Client: The target is amicyanin from Rhodanobacter: MKKTMTLPNIRRYGMSCMTACLWLLSATFSVQASTPTQGVDISKMAFRPGDMTVKPGTKVTWTNRDQIPHTVTSKDKGGVLTSQGLDTGDSYSYTFTQPGDYVYFCTVHPFMIGVVHVRK

The starting antibody Fv, with each chain numbered sequentially, is: VH: EVQLVESGAEVKKPGASVKVSCKASGYTFTRGVIHWVRQAPGQRLEWMGWIVILLDIPKYSQKFQDRVTITRDTSASTAYMELSSLRSEDTAIYYCARTRSPLSREEDPDDYLAMDYWGQGTLVTVSS VL: QSALTQPASVSGSPGQSITISCTGTSSVFGFLDLLSWFQQHPGKAPKLMLYDVTKRFSGVSSRFSGSKSGNTASLTISGLQAEDEADYYCSSFASDNRWVFGGGTKLTVL

The two are predicted to dock like this:
């Protein structure tokens, strides 16, 4: 014969605090929103596609599939596209936030031209 | 459609310069490359150079780089080739030819890099 | 010195097949998949026949076909006709950002 005594008030405050902390921790694991993405292959001495239209917020990734190096460089000085030399399999990415027309080229092969139209 | 129309025949003396024009129509001129190719009588085609129209960037054949200048006027849809210090061996037909810009729309499967349309040729005769 | 070498002449009889070769040197090796073929009749501008080695330009007869093996591209004309008598040039991009033409091949139809 053993009588169990329940200890009341201190345990209740402790559990309420631990429960509130668990709820706050659960709220911190928000799923990251997906970023719209588009790919451009650099192959056979061309950007493919060379003329594309995307919405603001789109991340564009250029991947070099050629056996020779290329760049992705804005036509306008001080423009936003400024890749380093891309060897075979290298990639360069940029997220377009401002509407406009973004003309670019390969500095090694200037006849290789592309444009990204950013439209709402 | 696509047309390249060159300026008329020219007769020049040794030491002079000649400037040949190539007026383009039927396509977006800034989306192209213009090549200059010459052919002396009975001889092979010789590539002289090109210009990337949108960028205003020329490239010259090593043979001609000291005497040739290639330019364009986008408002007139016209490319130009100027050859200086003319000699009798510069007597030839001078062609302009277009390469499409490698700019293709996502839905255009026929992206190619070739001299697909040619001017009619400009005869330049250099004689004393 | 040309980076693209062609035979000076070839000949064939009507109805036969003939092949014109175009052999590249090291300066064009990485670019031979972009090789073009041109036909030129006397007094006329060159006309694009094939591009990217095998692809026929618009309006070109299926009698014209192209191939490549190693460093040599080939233009084959089947069912040879009198109007095929012309000069034929190959052309390619080169590693120094220049374009090159082969020396040309005179095709005679006997």
């Amino acid at each position: 014969m053993k009588k169990t005594m329940t200890l009341p008030n201190i345990r209740r405050y402790g559990m309420s605090c631990m429960t509130a902390c668990l709820w706050l921790l659960s709220a911190t694991f928000s799923v990251q929103a997906s970023t719209p993405t588009q790919g451009v292959d650099i192959s056979k001495m061309a950007f493919r596609p060379g003329d594309m239209t995307v919405k603001p917020g789109t991340k564009v990734t250029w991947t070099n599939r050629d056996q020779i190096p290329h760049t992705v460089t804005s036509k306008d000085k001080g423009g936003v596209l400024t890749s380093q030399g891309l060897d075979t399999g290298d990639s360069y990415s940029y997220t377009f936030t401002q509407p406009g027309d973004y003309v670019y080229f390969c500095t090694v092969h200037p006849f290789m031209i592309g444009v990204v139209h950013v439209r709402k | 459609e696509v047309q390249l129309v060159e300026s008329g025949a020219e007769v020049k003396k040794p030491g002079a310069s000649v400037k040949v024009s190539c007026k383009a129509s039927g396509y977006t001129f800034t989306r192209g490359v213009i090549h200059w190719v010459r052919q002396a009588p009975g001889q092979r085609l010789e590539w002289m150079g090109w210009i990337v129209i949108l960028l205003d960037i020329p490239k010259y054949s090593q043979k001609f780089q000291d005497r040739v200048t290639i330019t364009r006027d986008t408002s007139a849809s016209t490319a130009y080739m100027e050859l200086s210090s003319l000699r009798s061996e510069d007597t030839a037909i001078y062609y302009c030819a277009r390469t499409r810009s490698p700019l293709s729309r996502e839905e255009d499967p026929d992206d190619y890099l070739a001299m697909d349309y040619w001017g009619q040729g400009t005869l330049v005769t250099v004689s004393s | 010195q040309s980076a693209l070498t062609q035979p000076a002449s070839v000949s064939g009889s009507p109805g036969q097949s003939i092949t014109i070769s175009c052999t590249g040197t090291s300066s064009v090796f990485g670019f031979l998949d972009l090789l073009s073929w041109f036909q030129q009749h006397p007094g006329k501008a060159p006309k694009l026949m094939l591009y990217d080695v095998t692809k026929r330009f618009s309006g070109v007869s299926s009698r014209f076909s192209g191939s490549k093996s190693g460093n040599t591209a080939s233009l084959t004309i089947s069912g040879l006709q009198a109007e095929d008598e012309a000069d034929y040039y190959c052309s390619s991009f080169a590693s120094d950002n220049r374009w090159v033409f082969g020396g040309g091949t005179k095709l005679t139809v006997l």

Consultant: The structures and binding outcomes here are all predictions, with no measurements behind them.

Client: Writing H: and L: for the binder's heavy and light chains, do H:L54A and H:L103H together give better affinity than the starting design has?

Consultant: No, far poorer predicted affinity. In CDR-H2, H:Leu54 rests against target Lys75 and Ile113, whereas alanine makes only a backbone hydrogen bond to Lys75. In CDR-H3, H:Leu103 covers target Gly50, Ile113 and Gly114, but the more polar histidine just grazes Asp51, and H:Ser104 loses its backbone hydrogen bond to that aspartate. Uncovering target Ile113 probably hurts, though neither substitution can be blamed alone. The starting design remains the baseline.

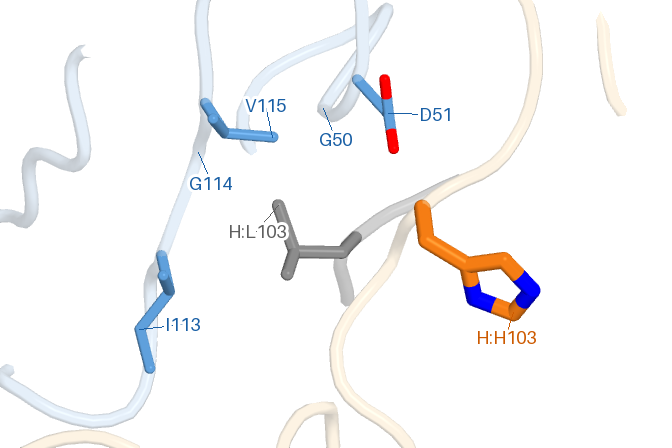
H:L103H is shown near target Gly50, Asp51, Ile113 and Gly114, with the old side chain gray, the new one orange and target residues blue. The close-ups each come from a single predicted structure, whose polar contacts are dashed; the discussion ignores those that don't recur across predictions.

Client: Is H:L54D good or bad news for binding?

Consultant: Neither, as predicted binding is about the same. Aspartate gives up the leucine's contact with target Ile113 but stays against Lys75 and forms a salt bridge with it. The charge pair may offset the lost nonpolar contact. The baseline keeps its leucine.

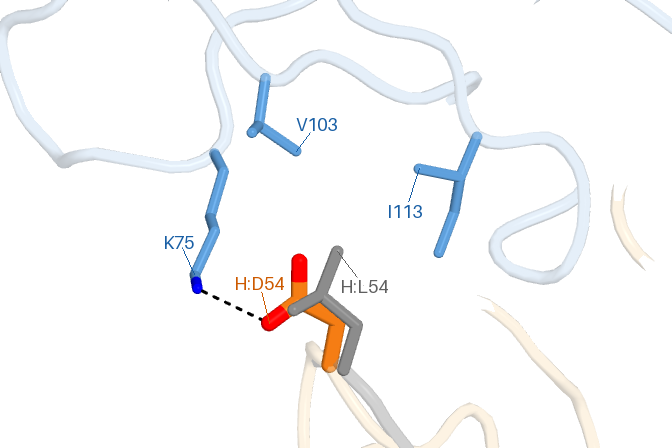
H:L54D is shown with target Lys75, Val103 and Ile113.

Client: How is binding affected by H:L54R with H:L55D?

Consultant: Very negatively, in the prediction. Both leucines touch target Lys75 and Ile113, and H:Leu55 also reaches Phe105 and Pro110. The mutant cannot be placed reliably on the target, so its contacts are unknown. Arginine might repel target Lys75, and aspartate would be costly to bury in a mostly hydrophobic patch. Neither is kept.

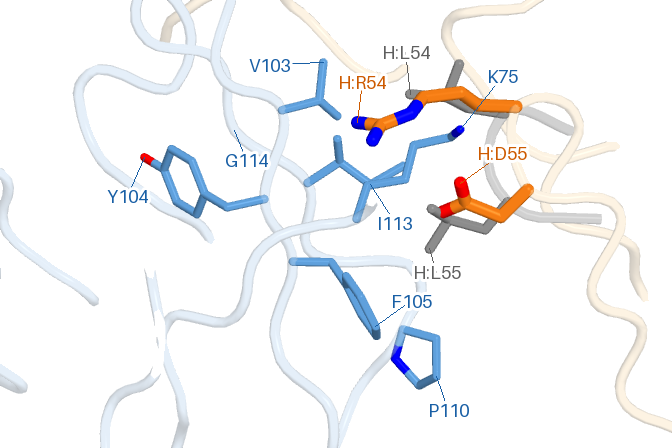
The H:L54R and H:L55D mutant is laid onto the earlier design's pose beside target Lys75, Phe105, Pro110 and Ile113.

Client: Is the H:R105S mutant predicted to strengthen or weaken binding?

Consultant: Neither; predicted binding stays about level. Arginine and serine alike only brush target Asp51 from this CDR-H3 position, which suggests the positive charge contributes little. H:Ser104 loses its backbone hydrogen bond to that aspartate with no evident penalty. The baseline is unchanged.

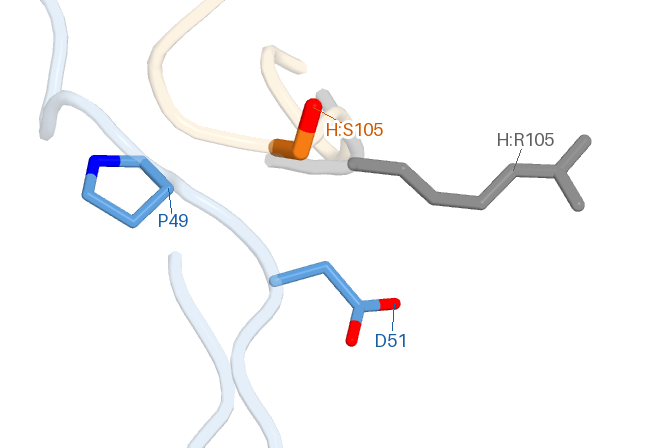
H:R105S appears beside target Pro49 and Asp51.

Client: How does H:P102Y look for binding?

Consultant: Promising: modelled binding improves. The CDR-H3 proline touches target Ala46, while tyrosine lies along the strand formed by Ile113, Gly114 and Val115. Its neighbours rearrange too. H:Ser101 now sits against target Ile113 and makes a backbone-to-backbone hydrogen bond with it, and H:Leu103 moves from that strand to Ala46. Removing proline probably frees the loop to pair with the strand, while the broad ring covers the surface that glycine leaves open. This mutant becomes the baseline.

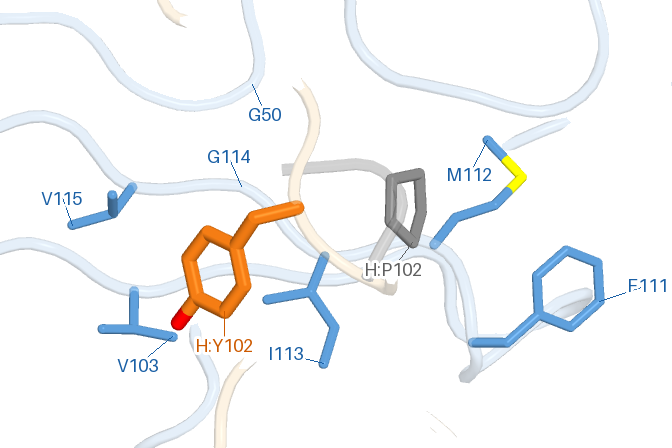
H:P102Y is shown with target Ile113, Gly114 and Val115.

Client: Do H:Y102K and L:F31S give better affinity than this baseline has?

Consultant: No, much poorer computed affinity. Lysine touches target Ala46 instead of the strand the tyrosine covers. H:Ser101 loses its hold on target Ile113, and H:Leu103 shifts to Gly114 and Val115. In CDR-L1, L:Phe31 contacts target Met45 and Ile68, but serine finds no lasting partner. Two aromatic rings disappear at once, and either loss could matter. The baseline retains both.

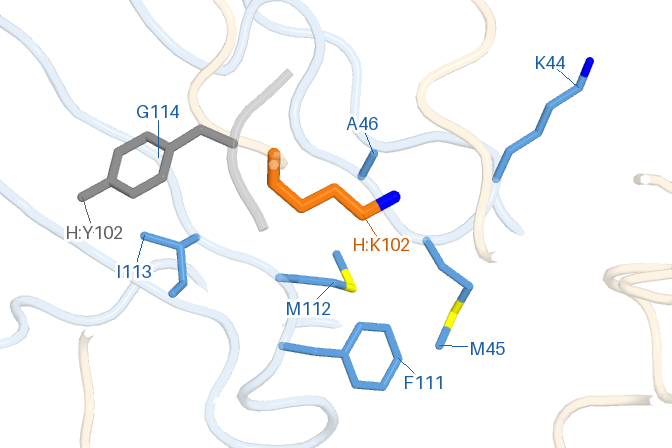
H:Y102K is shown with target Ala46, Ile113 and Gly114.

Client: Is H:L103F with H:D111S good or bad news for binding?

Consultant: Good news, according to the prediction. H:Leu103 lies against target Ala46 and Arg48; phenylalanine keeps the Arg48 contact and adds a hydrogen bond between its backbone and that of Gly50. An aromatic face can suit arginine's flat, charged group. Also in CDR-H3, H:Asp111 forms a salt bridge with target Arg48 in the starting design but only skims it in the baseline, as does the new serine. Elsewhere, H:Trp50 and L:Trp99 gain contact with target Phe111. The credit cannot be divided, and both substitutions join H:P102Y in the baseline.

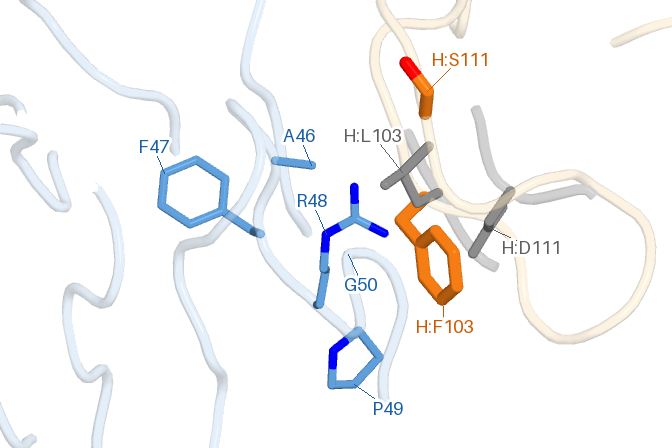
H:L103F and H:D111S appear with target Ala46, Arg48 and Gly50.

Client: How is binding affected by H:Y102D with H:L113Y?

Consultant: Negatively, as modelled. Replacing H:Leu113 in CDR-H3 with tyrosine preserves contact with target Met45 and Phe111 and adds a hydrogen bond to the Met45 backbone. However, H:Asp102 has no stable contact in place of the ring's, and H:Ser101 lets go of target Ile113. Losing that strand pairing probably outweighs the new bond, though the effects are not separated. The baseline stands.

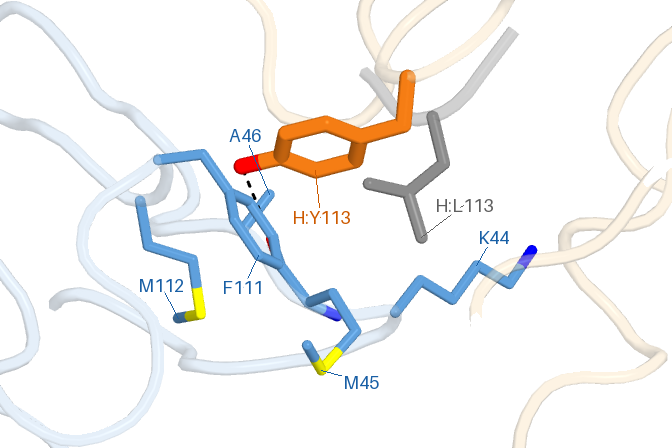
H:L113Y is shown with target Met45 and Phe111.

Client: Is the mutant with H:V52L and L:F93I predicted to strengthen or weaken binding?

Consultant: It is predicted to weaken it. H:Val52 in CDR-H2 touches target Pro110 and Phe111. The longer leucine reaches Ile113 as well, but H:Leu55 loses target Pro110 and Ile113, and H:Val33 loses Phe111. In CDR-L3, isoleucine fails to maintain the contacts of L:Phe93 with target Met45 and Phe111. Crowding in CDR-H2, the missing ring or both may be responsible. Neither substitution is carried forward.

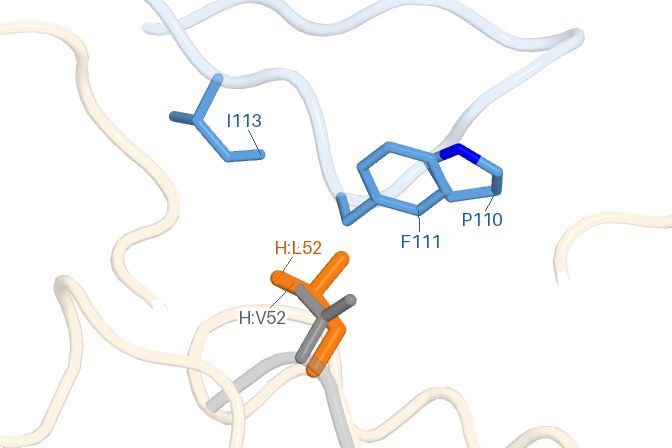
H:V52L appears beside target Pro110, Phe111 and Ile113.

Client: How does H:L55I look for binding?

Consultant: Poor; predicted binding deteriorates. Isoleucine keeps the leucine's contacts with target Lys75, Phe105 and Ile113 but misses Pro110. H:Val52 also loses that proline and H:Val33 loses target Phe111, although some new contacts form elsewhere. The two side chains are the same size, so branching closer to the backbone probably fits less well. Leucine stays.

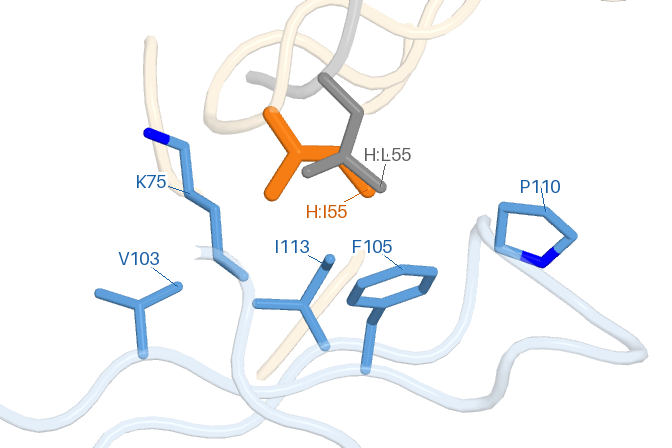
H:L55I is shown with target Lys75, Phe105, Pro110 and Ile113.

Client: Do H:S101R and H:Y102H give better affinity than the baseline has?

Consultant: No, the expected affinity is far poorer. Arginine loses the serine's hydrogen bond and packing with target Ile113 and settles nowhere else on the target. Histidine only grazes Ile113, where tyrosine spans three residues. H:Phe103 also loses its backbone bond to target Gly50. A bulky charge beside a smaller, more polar ring seems to unseat this stretch of CDR-H3, and the pair is dropped.

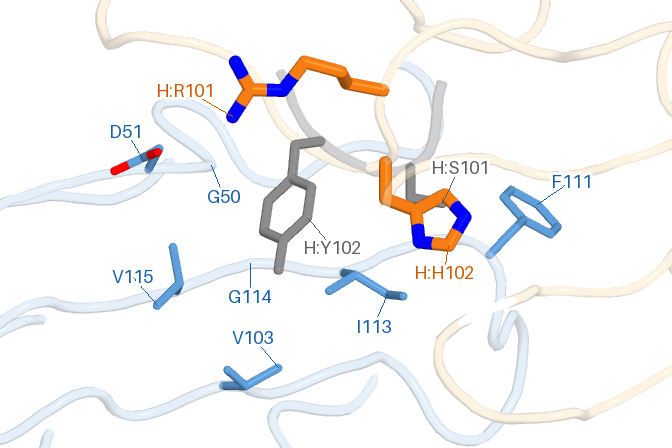
H:S101R and H:Y102H appear with target Gly50, Ile113, Gly114 and Val115.

Client: Is H:S101L with H:F103E good or bad news for binding?

Consultant: Bad news, as computed. Leucine still touches target Ile113 but lacks the serine's backbone hydrogen bond. Glutamate gives up the phenylalanine's contacts with target Arg48 and Gly50 and just brushes Asp51, a like charge. H:Tyr102 also slips off target Ile113. Losing both backbone bonds is a plausible cause, and the baseline holds.

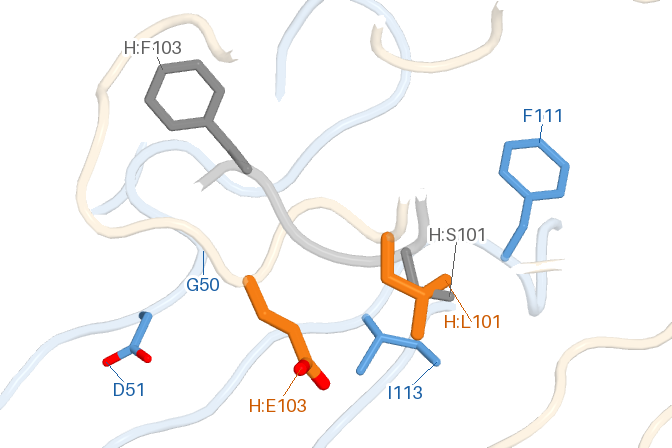
H:S101L and H:F103E are shown with target Gly50, Asp51 and Ile113, with the old binder laid onto the new pose.

Client: How is binding affected by H:S101G with L:F31M?

Consultant: Negatively, in the prediction. Glycine makes only glancing contact with target Phe111 and Ile113, and the serine's backbone bond is gone. Methionine touches target Ile68, as L:Phe31 does. Glycine has the backbone atoms needed for that bond, so its flexibility may be loosening the loop, but a cost from the light-chain substitution cannot be excluded. Neither is adopted.

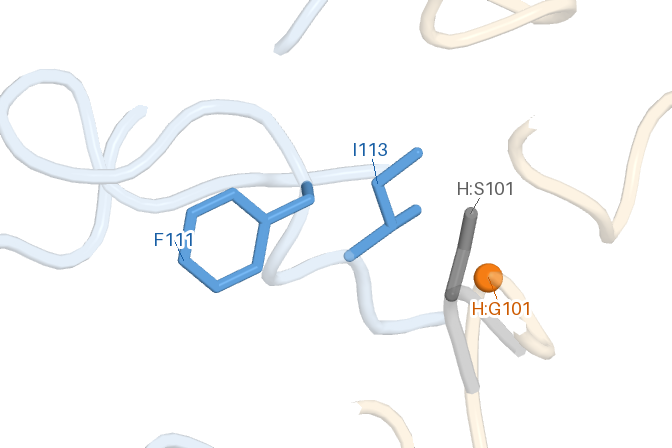
H:S101G appears beside target Phe111 and Ile113.

Client: Is the H:L55F mutant predicted to strengthen or weaken binding?

Consultant: It is predicted to weaken it. Like isoleucine, phenylalanine retains target Lys75, Phe105 and Ile113 but loses Pro110, and H:Val33 again parts from target Phe111. The site appears to depend on leucine's shape as well as its hydrophobicity, and the baseline keeps it.

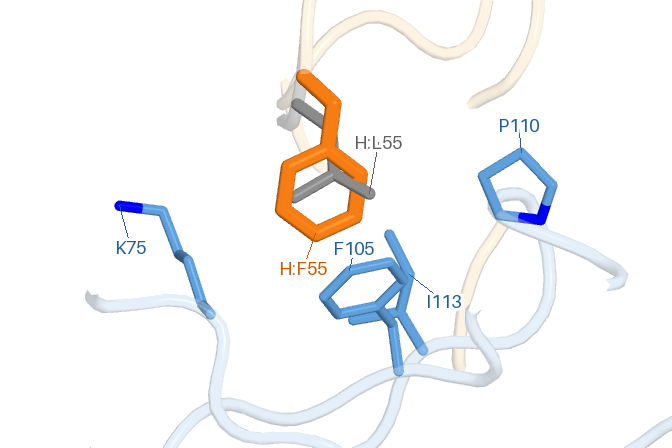
H:L55F is shown with target Lys75, Phe105, Pro110 and Ile113.

Client: Which design comes out best overall?

Consultant: The one carrying H:P102Y, H:L103F and H:D111S. It is predicted to bind far better than the start, with a confidently modelled interface: VH: EVQLVESGAEVKKPGASVKVSCKASGYTFTRGVIHWVRQAPGQRLEWMGWIVILLDIPKYSQKFQDRVTITRDTSASTAYMELSSLRSEDTAIYYCARTRSYFSREEDPDSYLAMDYWGQGTLVTVSS VL: QSALTQPASVSGSPGQSITISCTGTSSVFGFLDLLSWFQQHPGKAPKLMLYDVTKRFSGVSSRFSGSKSGNTASLTISGLQAEDEADYYCSSFASDNRWVFGGGTKLTVL

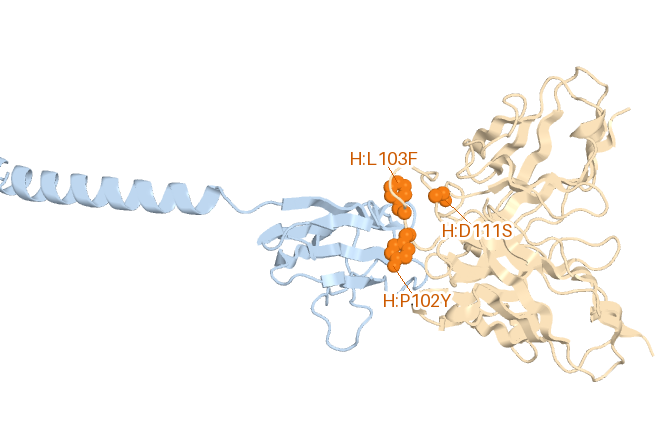
The final complex has the target in pale blue and the binder in pale orange, with the side chains of H:P102Y, H:L103F and H:D111S as orange spheres.

Client: What does this target want from a binder?

Consultant: The predictions favor a CDR-H3 that bonds backbone to backbone with the target, through the small H:Ser101 at Ile113 and H:Phe103 at Gly50. They favor aromatic rings there too, with H:Tyr102 along target Ile113 to Val115 and H:Phe103 against Arg48. In CDR-H2, H:Leu55 fits best among the side chains tried, bridging target Lys75, Phe105, Pro110 and Ile113. Nonpolar side chains surround target Phe111, namely H:Val33, H:Trp50, H:Val52, H:Leu113, L:Phe93 and L:Trp99, while L:Phe31 covers target Ile68.

H:L54D and H:R105S appear tolerated, at least in the starting design. The predictions argue against reshaping H:Leu55. On evidence from paired substitutions only, they also disfavor charges at heavy-chain positions 101 to 103, replacing H:Ser101, and removing the aromatic rings that meet the target.